# Reading a nanobody interface on a heavy-metal-associated domain

The binder covers a helix, a loop and neighboring strands of a heavy-metal-associated domain-containing protein from Gemmatimonadota, a surface that mixes acidic and nonpolar side chains. All structures and outcomes here are model predictions, untested by experiment.

The target: MENLTMNISGMTCGHCVSAVAQALKQLEGVQVEQVQVGTATVAYDPSRASPDQIAQAVESAGYEVRPVQLGRAPQSGAER

The starting binder, a nanobody: QVQLVESGGGLVRTGGSLRLSCAASGSDIASRNRKWYRQAPGLQREWIATIFSNGIAKYASSVEGRFTGSRENEETVYLYLNNLEPEDTAVYYCEVFLPWSSETYWGQGTQVTVSS

Predicted structure:
């Protein structure tokens, strides 16, 4: 699983947070970690989903997406 | 192969109407948000509309109420230009942005000329 953090334009309220969370929860291979006004973080399986597919799901809810920073996968203990 | 192609531009009189179209080829870009920009000679390119992946549209204040965007299907979107004014004279472009590759795809543009 890799992490993805994105900036989301057009989110101004709590129901926008719910809409983005619901769109992301429909994706296979994606776990929603956090959705806040203006940002979202997911964990995803690179063999099952891609950053552009994740962005498209948010776009299909009527928002724009930009990467915050496309960094390395999180290093919470071990690296292969 | 990824391509965006605008068409439908032309010469019209003040108060006239045109329908622009933007055709996308390539499944990676066809399903994404589609934006319209325009550029008058000597000016910077100006955002005028976004037609979201779900078909909803948003507009710049300069064109709201006069321009209407719609999505016919994944590949094709339209921009209806109504009540045209000479200040609307520009080359009109459509655009798709892929955030993670940081790539922007533009069409070659279609000229709209509004005579007084």

Residues are numbered sequentially along each chain, not by an antibody scheme. Changed residues always belong to the binder.

## 1. Trp100Phe

Trp100, in CDR3, lies against the target's Leu4, Met6, Pro51, Ala55, Val65, Pro67 and Leu70. Does Trp100Phe reduce affinity? No, predicted affinity rises, and the change is kept.

Phenylalanine gives up Pro67 and Leu70 but gains a backbone hydrogen bond with the target's Asp52, while the binder's Arg32 loses its salt bridge there. The smaller ring may sit more comfortably on this nonpolar patch.

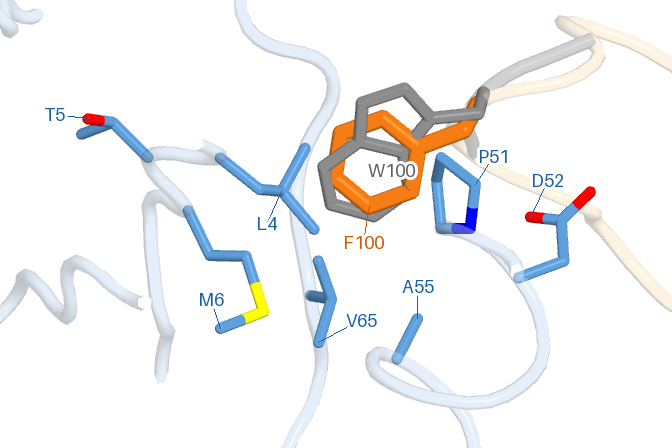
Trp100Phe near the target's Leu4, Met6, Asp52 and Val65, with the old side chain gray, the new one orange and target residues blue. Only one of the repeated predictions is pictured each time, with dashes for its possible hydrogen bonds; some don't hold up in repeat predictions, and the text doesn't count them.

## 2. Leu98Arg+Phe100Trp

In CDR3, Leu98 grazes the target's Asp52 and Phe100 covers the nonpolar patch. Would Leu98Arg+Phe100Trp compromise the hold? Yes, the modelled hold weakens.

No reliable binding arrangement emerges. Tryptophan was already the less favored ring, so we cannot blame arginine alone.

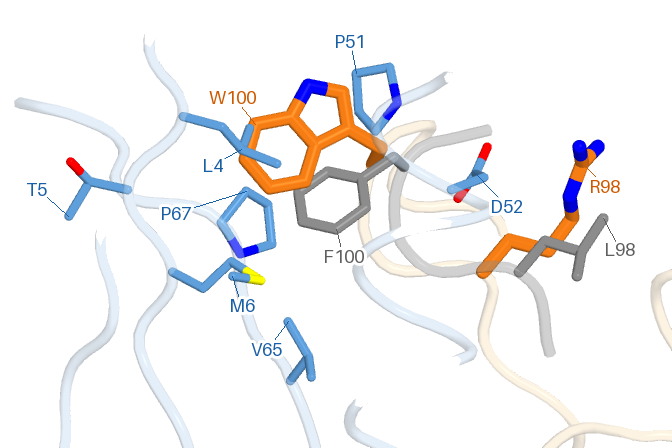
Leu98Arg+Phe100Trp near the target's Met6, Asp52 and Val65.

## 3. Arg32Leu+Pro99Ile

Arg32, in CDR1, touches the target's Gln56, hydrogen-bonds to Asp52's backbone and forms a salt bridge with Glu59. Pro99, in CDR3, rests on the target's Val65. Is Arg32Leu+Pro99Ile tighter or looser than the best design so far? Far looser, by prediction.

The binder's placement becomes uncertain. Losing a charge pair or proline's rigidity could each contribute.

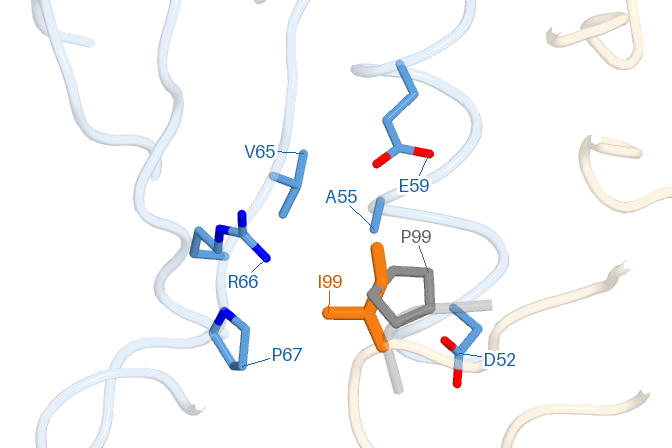
Pro99Ile near the target's Val65, Arg66 and Pro67.

## 4. Asp28Ile+Ser53Ala

Asp28, in CDR1, has no lasting target contact, while Ser53, in CDR2, leans on the target's Glu59. Does Asp28Ile+Ser53Ala lower affinity? No, computed affinity increases, and both changes carry forward.

Ala53 still meets Glu59, and Ile28 makes no regular contact. The binder's Ser31 gains a backbone hydrogen bond with the target's Gln56, and Arg32 loses its bond to Asp52. Shedding negative charge near an acidic helix may help, but neither change is isolated.

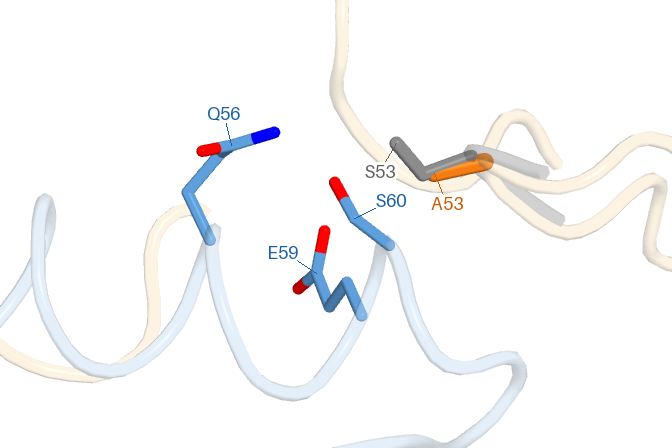
Ser53Ala near the target's Gln56, Glu59 and Ser60.

## 5. Arg32Gln

Arg32 now lies along the target's Gln56 and pairs with Glu59. Would Arg32Gln loosen the grip? Yes, the expected loss is large.

The model cannot place this binder confidently. Glutamine is polar but shorter and neutral, so it probably cannot replace arginine's pairing.

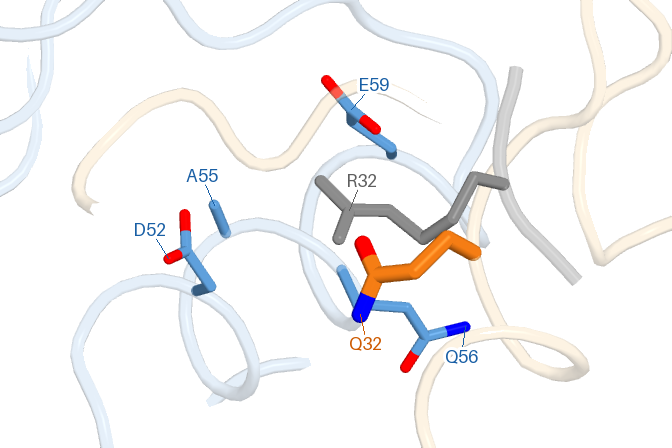
Arg32Gln near the target's Gln56 and Glu59.

## 6. Arg32Tyr

Take the same arginine, paired with the target's Glu59. Does Arg32Tyr bind more tightly or more loosely? Much more loosely, the prediction says.

Again no dependable complex appears. Tyrosine's bulk and hydroxyl seem poor substitutes for a flexible, charged side chain.

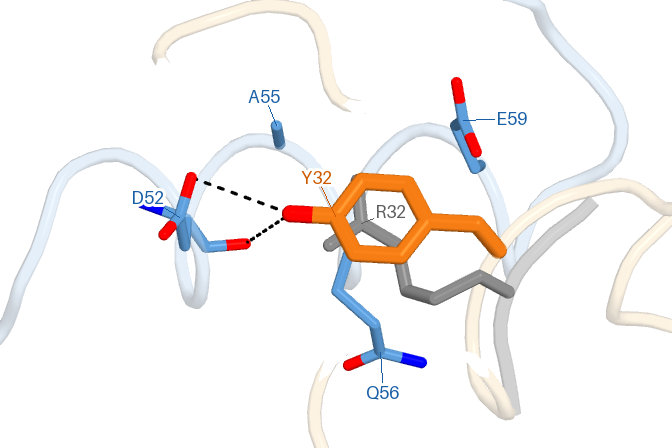
Arg32Tyr near the target's Gln56 and Glu59.

## 7. Asn33Gln

Asn33, in CDR1, touches the target's Glu59, with a backbone hydrogen bond to it and another hydrogen bond to Tyr63's backbone. Does Asn33Gln cost affinity? Yes, predicted affinity falls.

The binding geometry is unresolved. An extra methylene may push the amide past its partner.

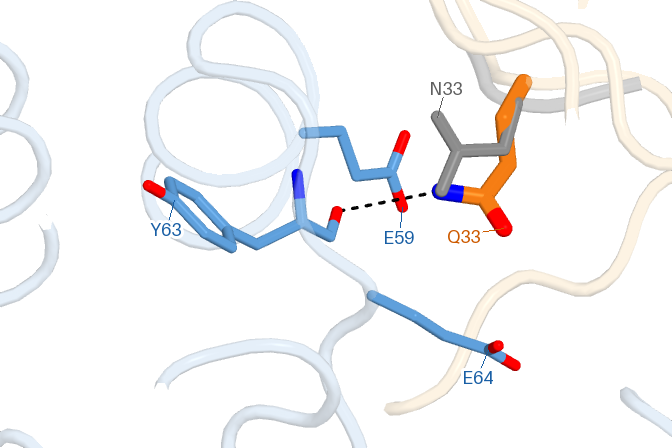
Asn33Gln near the target's Glu59, Tyr63 and Glu64.

## 8. Leu98Trp

Leu98 only brushes the target's Asp52. Would Leu98Trp undermine the hold? Yes, severely in the model.

No trustworthy placement is found. So light a contact does not explain the loss; perhaps leucine helps shape CDR3.

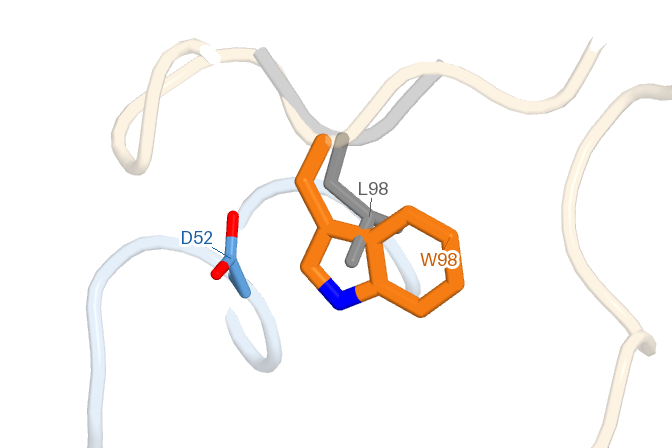
Leu98Trp near the target's Asp52.

## 9. Ser31Glu

Ser31, in CDR1, has a backbone hydrogen bond with the target's Gln56. Is Ser31Glu tighter or looser? Neither; computed affinity roughly matches the best design so far, which keeps serine.

Glutamate rests against Gln56 without that bond, apparently an even trade.

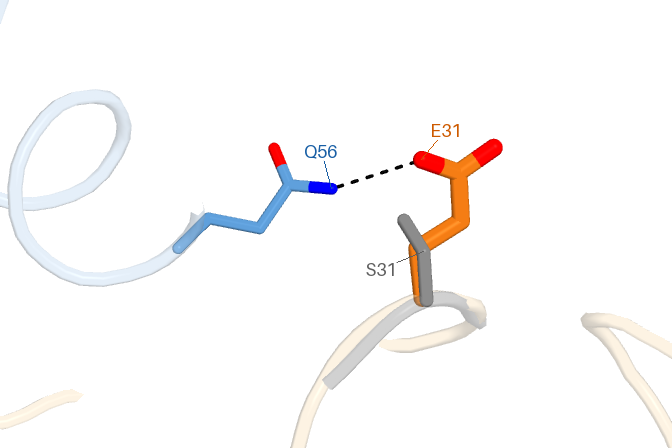
Ser31Glu near the target's Gln56.

## 10. Arg32Leu+Phe100Tyr

Arg32 pairs with the target's Glu59, and Phe100 covers the patch around Leu4 and Val65. Does Arg32Leu+Phe100Tyr reduce affinity? Yes, predicted affinity drops sharply.

The complex is too uncertain to read. Losing arginine could account for this, so tyrosine's own effect remains unknown.

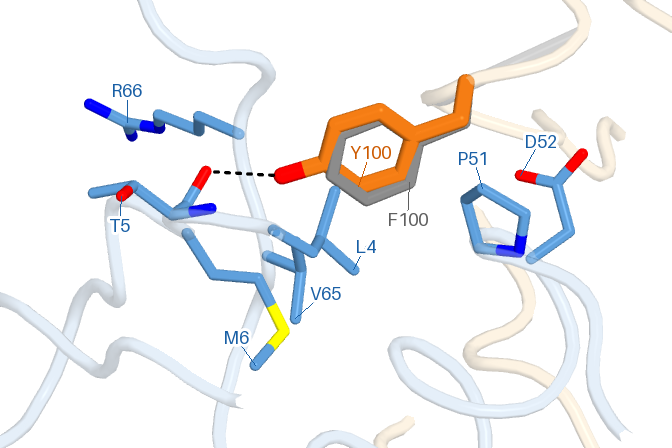
Phe100Tyr near the target's Leu4, Met6 and Val65.

## 11. Ala30Ser

Ala30, in CDR1, makes no persistent target contact. Would Ala30Ser weaken the hold? Probably not; the modelled hold is about the same, and alanine stays.

Serine also remains clear of the target. The binder's Ser31 loses its hydrogen bond with the target's Gln56, which again seems dispensable.

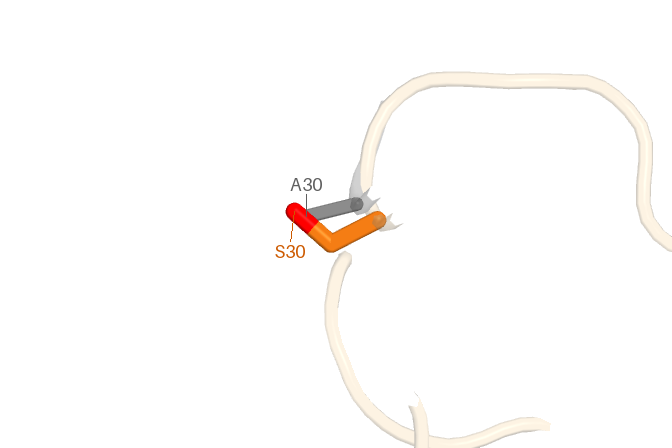
Ala30Ser, with no target residue close enough to draw.

## 12. Ala30Ser+Thr104Ser

Like Ala30, Thr104 in CDR3 has no stable target contact. Is Ala30Ser+Thr104Ser tighter or looser than the best design so far? It is predicted to be looser.

Neither serine engages the target, but the binder's Phe100 trades the target's Pro67 for Val68, and Phe97 picks up Pro67. Since Ala30Ser alone was neutral, Thr104Ser or the combination may disturb the loop.

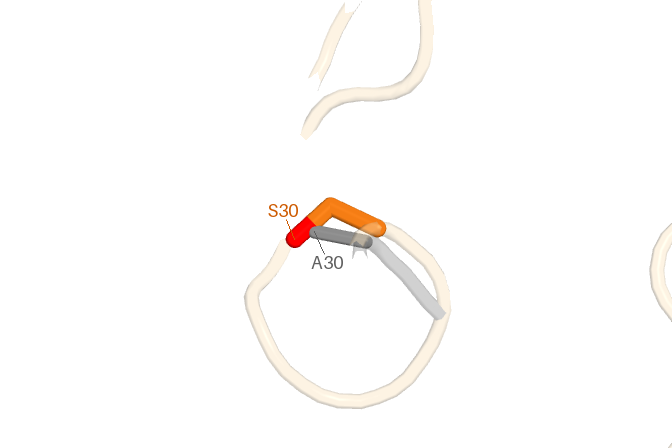
Ala30Ser, with no target residue near enough to show.

## 13. Arg32Ser

Return to Arg32, against the target's Gln56 and Glu59. Does Arg32Ser diminish affinity? Yes, the computed decrease is large.

No convincing arrangement results. Serine presumably lacks both the reach and the charge.

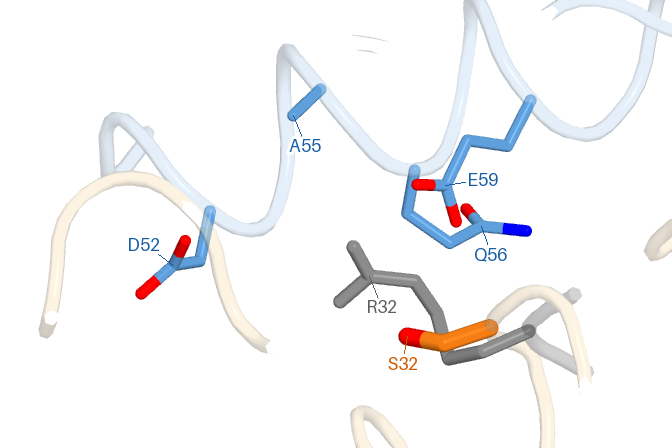
Arg32Ser near the target's Gln56 and Glu59.

## 14. Ser101Arg

Ser101, in CDR3, hydrogen-bonds to the target's Asp52 through side chain and backbone. Would Ser101Arg compromise the hold? No, the predicted hold tightens greatly, and arginine is adopted.

Arg101 lies against Asp52 and forms a salt bridge, the likely source of the gain. The binder's Ala53 and Pro99 add contacts with the target's Ser60 and Arg66, respectively. Phe100 loses Met6 and its hydrogen bond with Asp52.

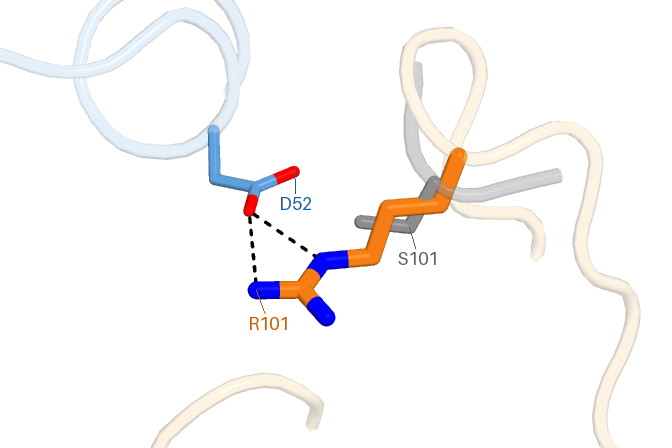
Ser101Arg near the target's Asp52.

## 15. Arg32Lys

Arg32 still touches the target's Gln56 and bridges to Glu59. Is Arg32Lys tighter or looser? Far looser, according to the model.

Its placement is uncertain even though the charge survives. This suggests that the site needs arginine's longer reach and flat guanidinium group, which can donate hydrogen bonds across a broad edge.

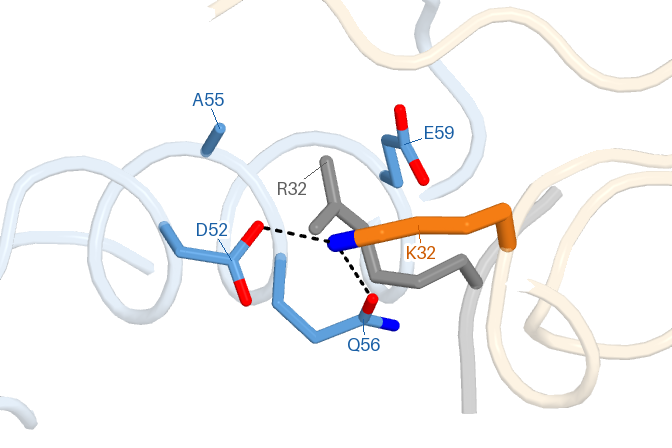
Arg32Lys near the target's Gln56 and Glu59.

## 16. Arg101Ser+Ser102Leu

Arg101 pairs with the target's Asp52, while its CDR3 neighbor Ser102 has no consistent contact. Does Arg101Ser+Ser102Leu reduce affinity? Yes, expected affinity declines.

Ser101 restores its hydrogen bonds to Asp52, and Leu102 skims the target's Pro67. These apparently do not repay the lost salt bridge.

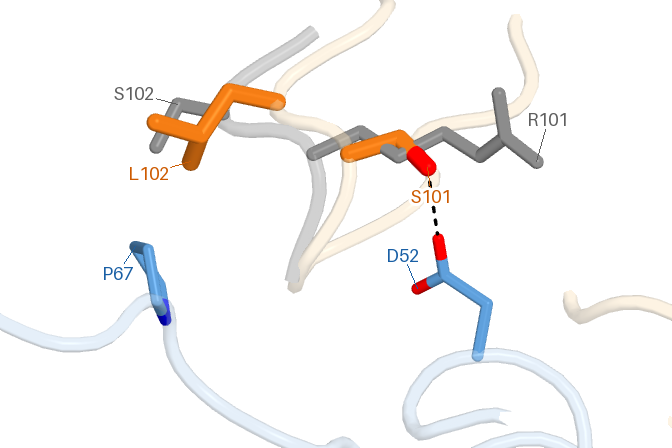
Arg101Ser+Ser102Leu near the target's Asp52 and Pro67.

## 17. Ser102Leu

With Arg101 in place, Ser102 still stands clear of the target. Would Ser102Leu alone impair the hold? Unlikely; the predicted hold is essentially unchanged, and serine stays.

Leucine meets the target's Leu70 without evident benefit. That points to Arg101Ser as the cause of the previous loss.

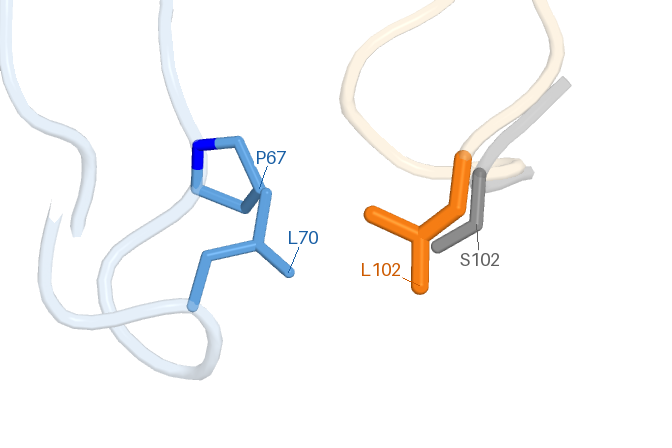
Ser102Leu near the target's Pro67 and Leu70.

## 18. Ala53His

Ala53 sits against the target's Glu59 and Ser60. Is Ala53His tighter or looser than the best design so far? The prediction is much looser.

Histidine touches and hydrogen-bonds to Ser60 but loses Glu59. Its ring probably crowds a spot that accommodates serine or alanine.

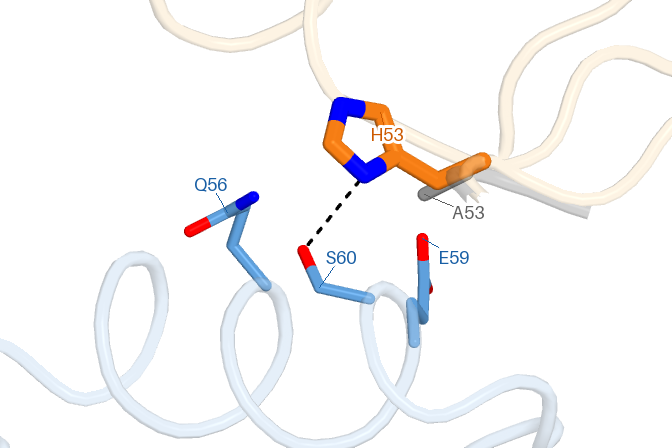
Ala53His near the target's Gln56, Glu59 and Ser60.

## What does this target want?

The best overall is design 14, which carries Asp28Ile+Ser53Ala+Trp100Phe+Ser101Arg. It is predicted to bind far better than the start, with moderate confidence in the modelled interface.

Its sequence: QVQLVESGGGLVRTGGSLRLSCAASGSIIASRNRKWYRQAPGLQREWIATIFANGIAKYASSVEGRFTGSRENEETVYLYLNNLEPEDTAVYYCEVFLPFRSETYWGQGTQVTVSS

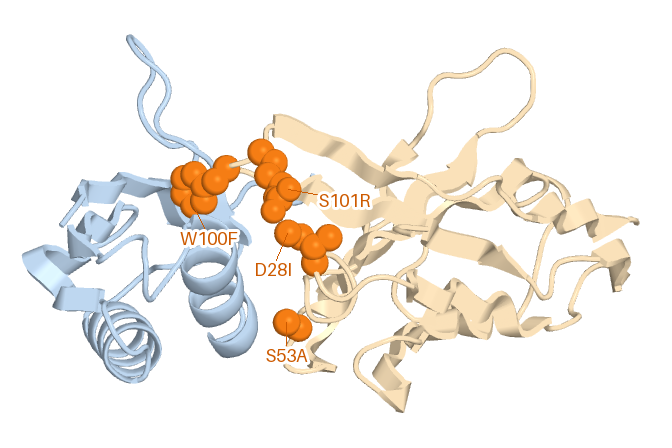
The final complex, with the target pale blue, the binder pale orange and side chains that differ from the start as orange spheres.

The predictions favor two binder arginines facing the acidic helix: Arg32 with the target's Glu59, and Arg101 with Asp52. They prefer phenylalanine to tryptophan at binder position 100, against the target's Leu4, Pro51, Ala55, Val65 and Pro67. They also favor asparagine at 33, for the target's Tyr63 backbone, and a small residue at 53. The binder's Lys35 pairs with the target's Glu64, and Phe52 rests on Gly62 and Tyr63, though neither was varied.

Binder positions 30, 31 and 102 tolerate the changes tried singly. The predictions argue against replacing Arg32, even with lysine, lengthening Asn33, or putting a bulky ring at 53 or 98.